The starting design is a nanobody modelled against a DUF3791 domain-containing protein from Bacillota.

Target: MMTANPILLQKKYARVIECFAKQQGLSLDEALGLFYHSEVYQLMRDGVSDMHCMSDLYLVEELRLEYTEKFLKNCQ

Starting nanobody: QLQLVESGGGLVQAGGSMRLSCAASGTITRYIMGWHRQAPGKQRELVAKILLSFIIYDDSVKGRFTISRDNTKNTVYLQMNSLKVEDTAVYYCAAVTPGSDDVDYWGQGTQVTVSS

Structure prediction before any mutation:
Amino acid sequence: MMTANPILLQKKYARVIECFAKQQGLSLDEALGLFYHSEVYQLMRDGVSDMHCMSDLYLVEELRLEYTEKFLKNCQ
Amino acid sequence: QLQLVESGGGLVQAGGSMRLSCAASGTITRYIMGWHRQAPGKQRELVAKILLSFIIYDDSVKGRFTISRDNTKNTVYLQMNSLKVEDTAVYYCAAVTPGSDDVDYWGQGTQVTVSS
């Protein structure tokens, strides 16, 4: 497993958060909260399946899909 | 710990309108926010839920009720129009962590009574 540079990884987090905020019409604080509570973040942080190496746009789409699926699967 | 407080309930005649509010003690953006109701002798049931731009309504309220949120005020609303006697219930605000099967936080509830 390739170890990510901590500075580059933090910059990548920021780009993903910013892109997600713009796409979804969210404030940066709102997008930040959604990102850091996500499974996408956990996989990137832990280097699972080289998730941290995927493109910014790929990760933004994965983040969107995560929340869409969790909303639709919520059985109330 | 997130606290939820409902308000806006009361007595209304059938065909009338009412707006419920749910004030949260903190940020609600990351939660699936929802309204549930419990009529006397019945189980609590989902009325509407919202996350980001996604909204789902129970079939019994579609076209009559509107859920909305204001993340800057940490508040969720339920606009109820064309009210029917069968809408009489205690209405509860709920917050659910996405991916969880259980409600994380409930409010105390607000009574809505629709008279004919």

Numbering runs sequentially along each chain, not by an antibody scheme. CDR1 meets the target helix bearing E30, L34 and H37, while CDR2 gathers around target Y67 and F71. CDR3 and the framework reach the target's tail, which ends at Q76. All structures and effects on binding here are computed, not measured. Each trial mutates the template, the best design so far.

## Trial 1

Binder V103 rests against target Q76. What does V to E at position 103 do?

Predicted affinity is lower. The glutamate finds no lasting partner, and binder L46 also leaves Q76. A negative charge may sit poorly near the target's terminal carboxylate.

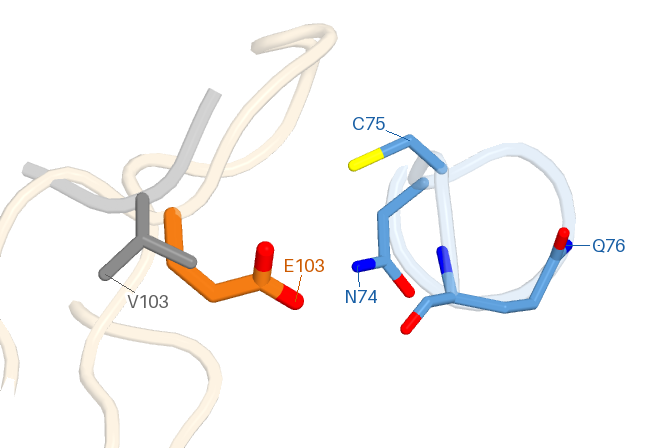
V to E at position 103 near target N74, C75 and Q76, with the old side chain gray, the new orange and the target blue. Throughout, dashed lines are the polar contacts of just the one model drawn; the description keeps to bonds found in a majority of the models.

## Trial 2

Binder I32 touches target F71 and N74. How does I to L at position 32 fare?

It lowers predicted affinity. Leucine keeps both partners, but binder L46 loses target Q76 and binder L51 loses target Y67. The different branching may shift the fit.

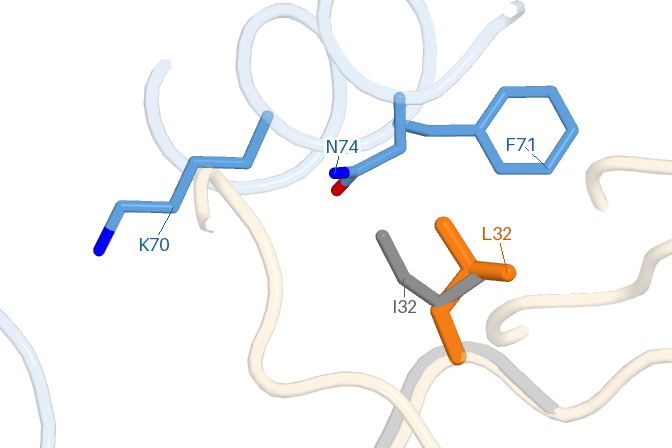
I to L at position 32 near target F71 and N74.

## Trial 3

What about R to T at position 30, F to V at 54 and V to T at 103? The old residues touch target L34 and H37, T68 and F71, and Q76, respectively.

Predicted affinity is about level, and the template stays. The new residues keep only L34 and F71, so the other contacts may be dispensable, unless the mutations offset one another.

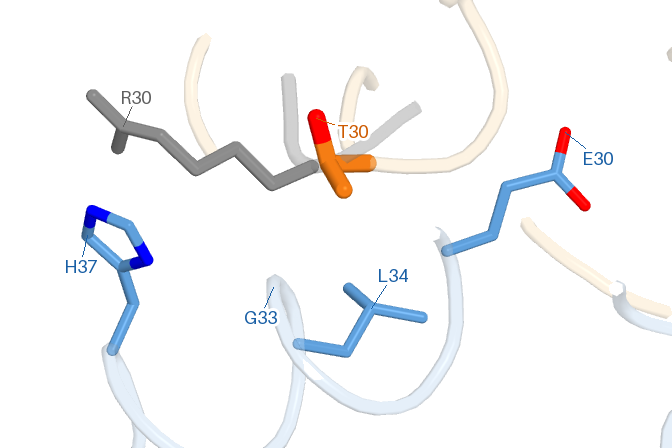
R to T at position 30 near target L34 and H37.

## Trial 4

Binder T29 hydrogen-bonds to target E30. What follows from T to K at position 29?

Predicted affinity is much lower, despite a new salt bridge to target D29. The threonine's bond disappears, as do contacts from binder L46 and L51, suggesting that the long lysine displaces the nanobody.

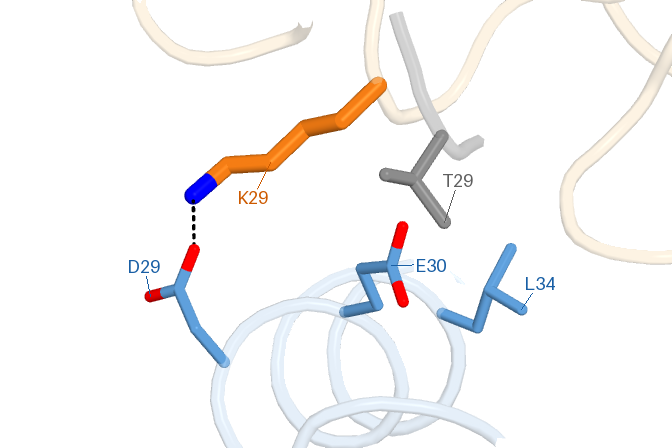
T to K at position 29 near target D29 and E30.

## Trial 5

Binder F54 and I56 both touch target F71, with F54 also reaching T68. What comes of F to T at position 54 with I to F at 56?

Predicted affinity is higher, and this becomes the template. Both new residues touch F71, and binder L52 gains target Y67. An aromatic ring may fit better at 56, though neither mutation is tested alone.

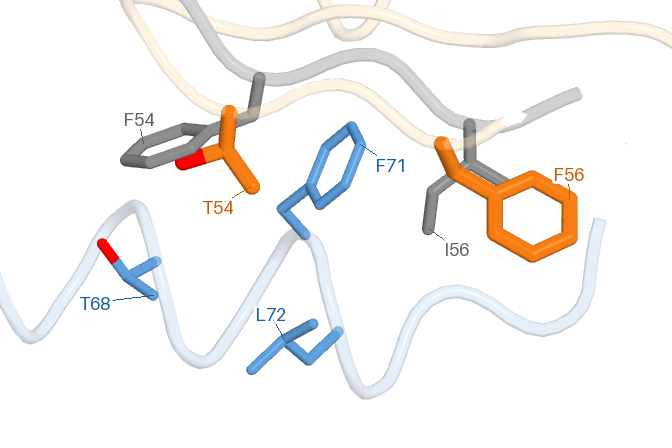
F to T at position 54 and I to F at 56 near target T68 and F71.

## Trial 6

How about I to P at position 32, L to I at 52 and F to L at 56? Binder I32 and F56 contact target F71, while L52 contacts target L26 and Y67.

The result is far lower predicted affinity, with no reliable placement of the nanobody. Proline may distort the backbone, but the mutations cannot be separated.

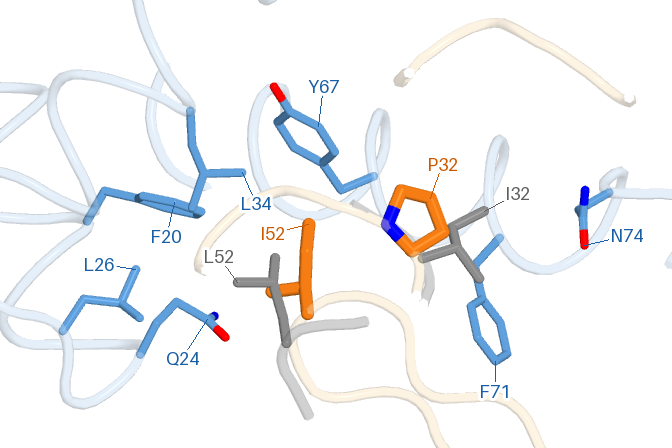
L to I at position 52 and I to P at 32, overlaid on the template's pose near target L26, Y67 and F71.

## Trial 7

Binder P98 lies against target Y67 and K70, while binder D101 and V103 meet Q76. What happens with P to R at position 98, D to N at 101 and V to I at 103?

Predicted affinity falls sharply, and the binding geometry is uncertain. One possibility is that a more positive CDR3 repels target K70 and K73.

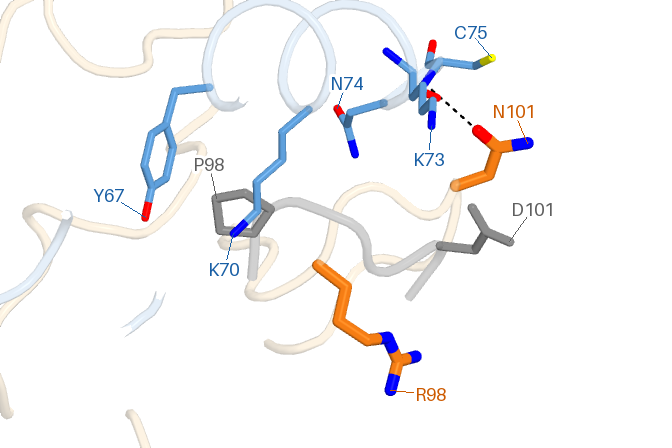
P to R at position 98 and D to N at 101 near target Y67, K70 and K73.

## Trial 8

What do I to L at position 32, L to F at 51 and P to A at 98 do together? Between them, the old residues cover target Y67, K70, F71 and N74.

They give much lower predicted affinity and no dependable pose. Leucine at 32 is already unfavorable alone in trial 2, and a ring at 51 may add crowding.

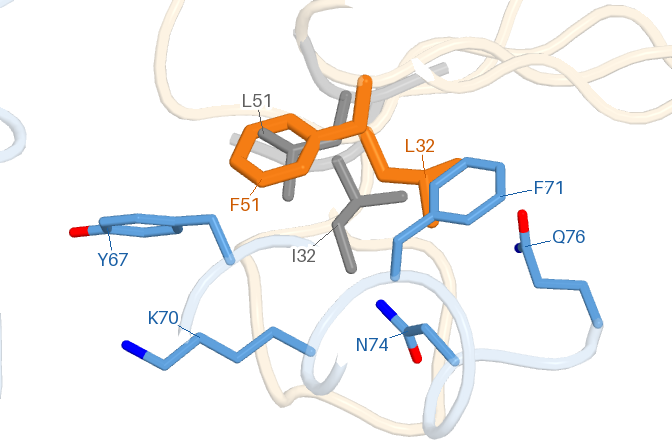
I to L at position 32 and L to F at 51 near target Y67 and F71.

## Trial 9

Binder L52 nestles against target L26 and Y67, and G99 grazes target K70. How does L to N at position 52 with G to E at 99 compare?

Predicted affinity is far lower. Binder E99 forms a salt bridge with K70, but N52 only brushes its surroundings. Lost hydrophobic packing or lost glycine flexibility may outweigh the charge pair.

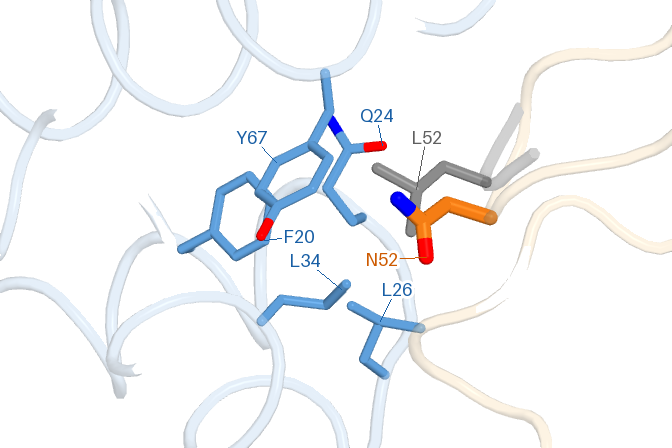
L to N at position 52 near target L26, L34 and Y67.

## Trial 10

Binder L51, L52 and P98 all touch target Y67. What of L to Y at position 51, L to M at 52 and P to V at 98?

Predicted affinity comes out lower. Methionine additionally reaches target F20 and Q24, and tyrosine keeps Y67 and F71, but valine loses Y67 and binder R30 loses target H37. These mixed changes offer no clear explanation.

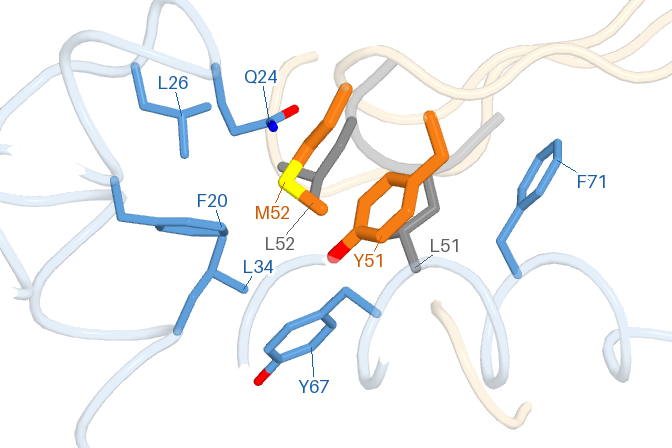
L to M at position 52 and L to Y at 51 near target F20, Y67 and F71.

## Trial 11

Binder T29 hydrogen-bonds to target E30, K49 to target F71 and N74, and T54 touches F71. What results from T to L at position 29, K to I at 49 and T to Y at 54?

Predicted affinity drops steeply, and no trustworthy pose emerges. Leucine and isoleucine side chains cannot make those hydrogen bonds, which plausibly contributes.

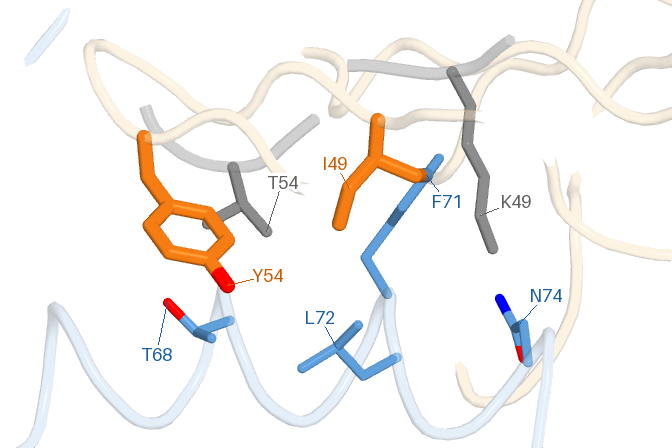
K to I at position 49 and T to Y at 54 near target F71 and N74.

## Trial 12

How do R to L at position 30, S to R at 53 and P to V at 98 fare? Binder R30 contacts target L34 and H37, S53 skims Q24, and P98 meets Y67 and K70.

Higher predicted affinity makes this the template. Binder L30 and V98 keep those partners, R53 settles against Q24, and the backbone of binder S100 bonds to target N74. Leucine may suit the hydrophobic L34 while arginine adds reach, but their separate contributions are unknown.

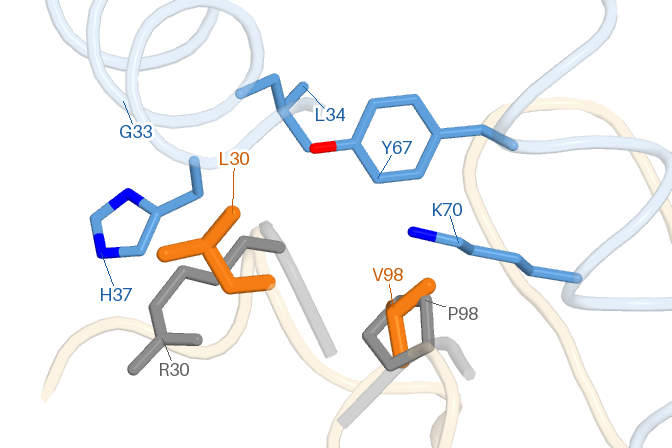
R to L at position 30 and P to V at 98 near target L34, H37, Y67 and K70.

## Trial 13

Binder V96 sits against target Q76. What does V to Q at position 96 bring?

It brings much lower predicted affinity. Glutamine only grazes target N74, and binder H36 loses its hydrogen bond to Q76. The longer, polar side chain seems to unseat the tail.

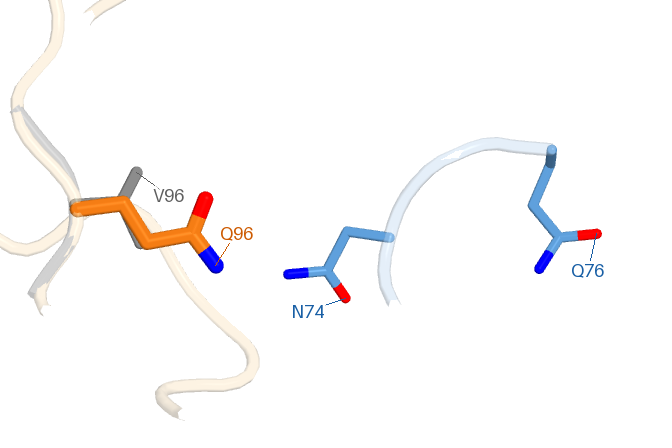
V to Q at position 96 near target N74 and Q76.

## Trial 14

And V to L at position 96, changing that same neighbor of target Q76?

Again predicted affinity is far lower. Leucine contacts target N74 instead, while binder H36 and L46 both lose Q76. Hydrophobicity alone appears insufficient without valine's compact shape.

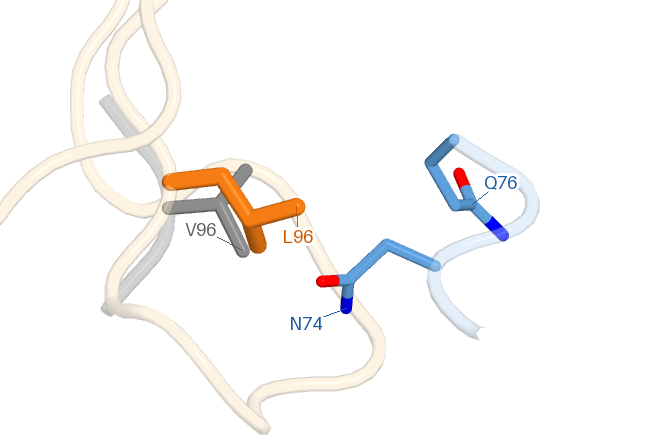
V to L at position 96 near target N74 and Q76.

## Trial 15

Binder I32 contacts target F71 and N74, and D101 lightly touches the tail. What follows from I to E at position 32 with D to K at 101?

Predicted affinity is much lower, with the nanobody's placement unresolved. Burying a charge beside F71 is probably costly, though the lysine may also matter.

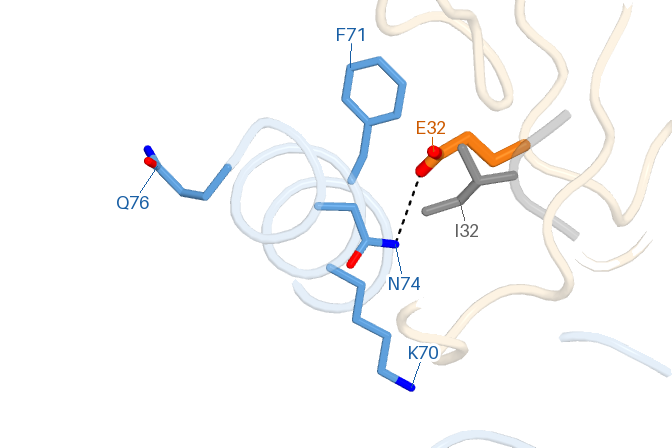
I to E at position 32 near target F71 and N74.

## Trial 16

Binder K49 hydrogen-bonds to the target backbone at F71 and N74, and to the N74 side chain. How does K to Y at position 49 compare?

The mutation greatly lowers predicted affinity. Tyrosine lies against target F71 and C75 without those bonds, and binder H36 loses Q76. Lysine's amino group likely anchors the helix end in a way tyrosine cannot.

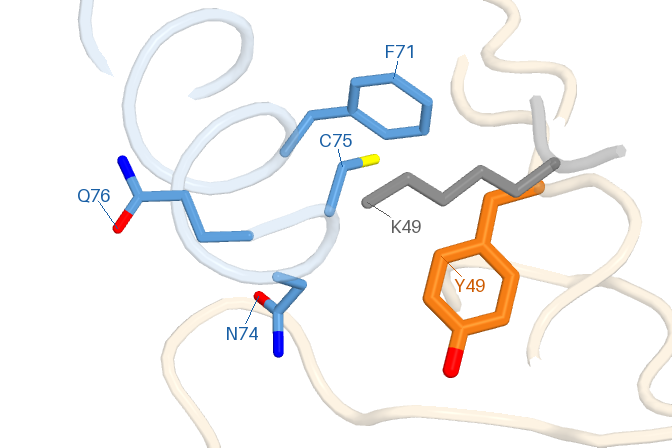
K to Y at position 49 near target F71, N74 and C75.

## Trial 17

Binder T54 touches target F71. What does T to N at position 54 do?

Predicted affinity is higher, and the mutation joins the template. Asparagine keeps F71 and adds target T68, perhaps because it reaches slightly farther without much bulk.

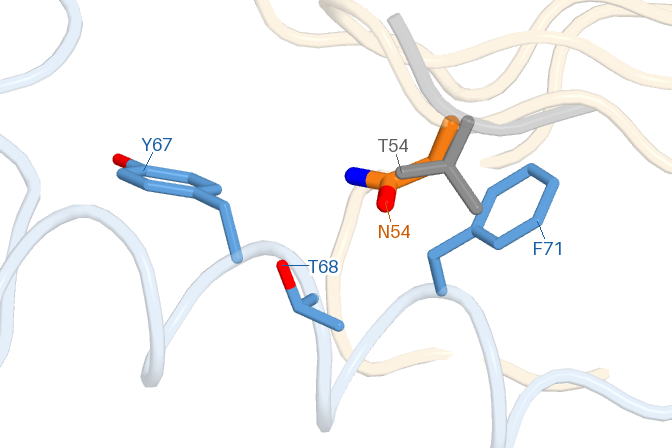
T to N at position 54 near target T68 and F71.

## Trial 18

Binder V96 meets target Q76, and G99 brushes target K70. What about V to T at position 96 with G to P at 99?

Predicted affinity is far lower. Threonine loses Q76 and only skims target N74, while proline still just brushes K70. Added polarity or a stiffened loop could be responsible.

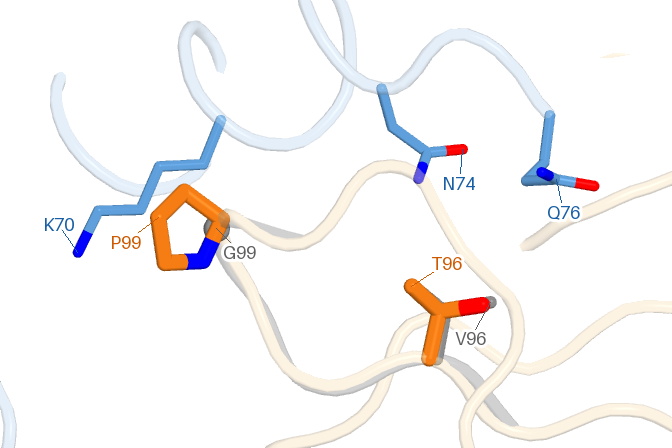
V to T at position 96 and G to P at 99 near target K70, N74 and Q76.

## The resulting design

The best design comes from trial 17 and also carries the mutations of trials 5 and 12, giving binder L30, R53, N54, F56 and V98. Its interface is confidently modelled, and its predicted affinity is far higher than at the start.

Final nanobody: QLQLVESGGGLVQAGGSMRLSCAASGTITLYIMGWHRQAPGKQRELVAKILLRNIFYDDSVKGRFTISRDNTKNTVYLQMNSLKVEDTAVYYCAAVTVGSDDVDYWGQGTQVTVSS

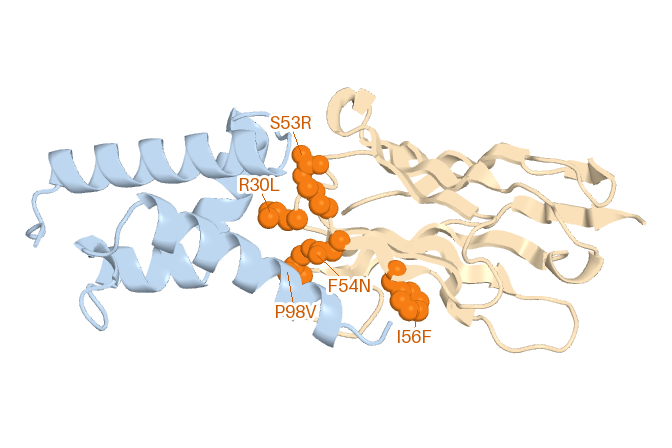
The final complex, with the target pale blue, the binder pale orange and mutated side chains as orange spheres.

The predictions favor a hydrophobic surface around target Y67 and F71, supplied by binder I32, L51, L52, F56 and V98, with a modest polar residue, N54, reaching target T68. They favor lysine at 49 to hydrogen-bond to the helix end, and compact valine at 96 to seat target Q76 alongside binder H36 and L46. At the edges, binder T29 and L30 suit the helix around target L34, and R53 reaches target Q23 and Q24.

The predictions disfavor longer side chains at 96, leucine at 32, glutamate at 103 and losing the hydrogen bonds of binder K49. Less certainly, they disfavor polar residues at 32 or 52. New salt bridges do not raise predicted affinity in these trials when existing packing is lost alongside them.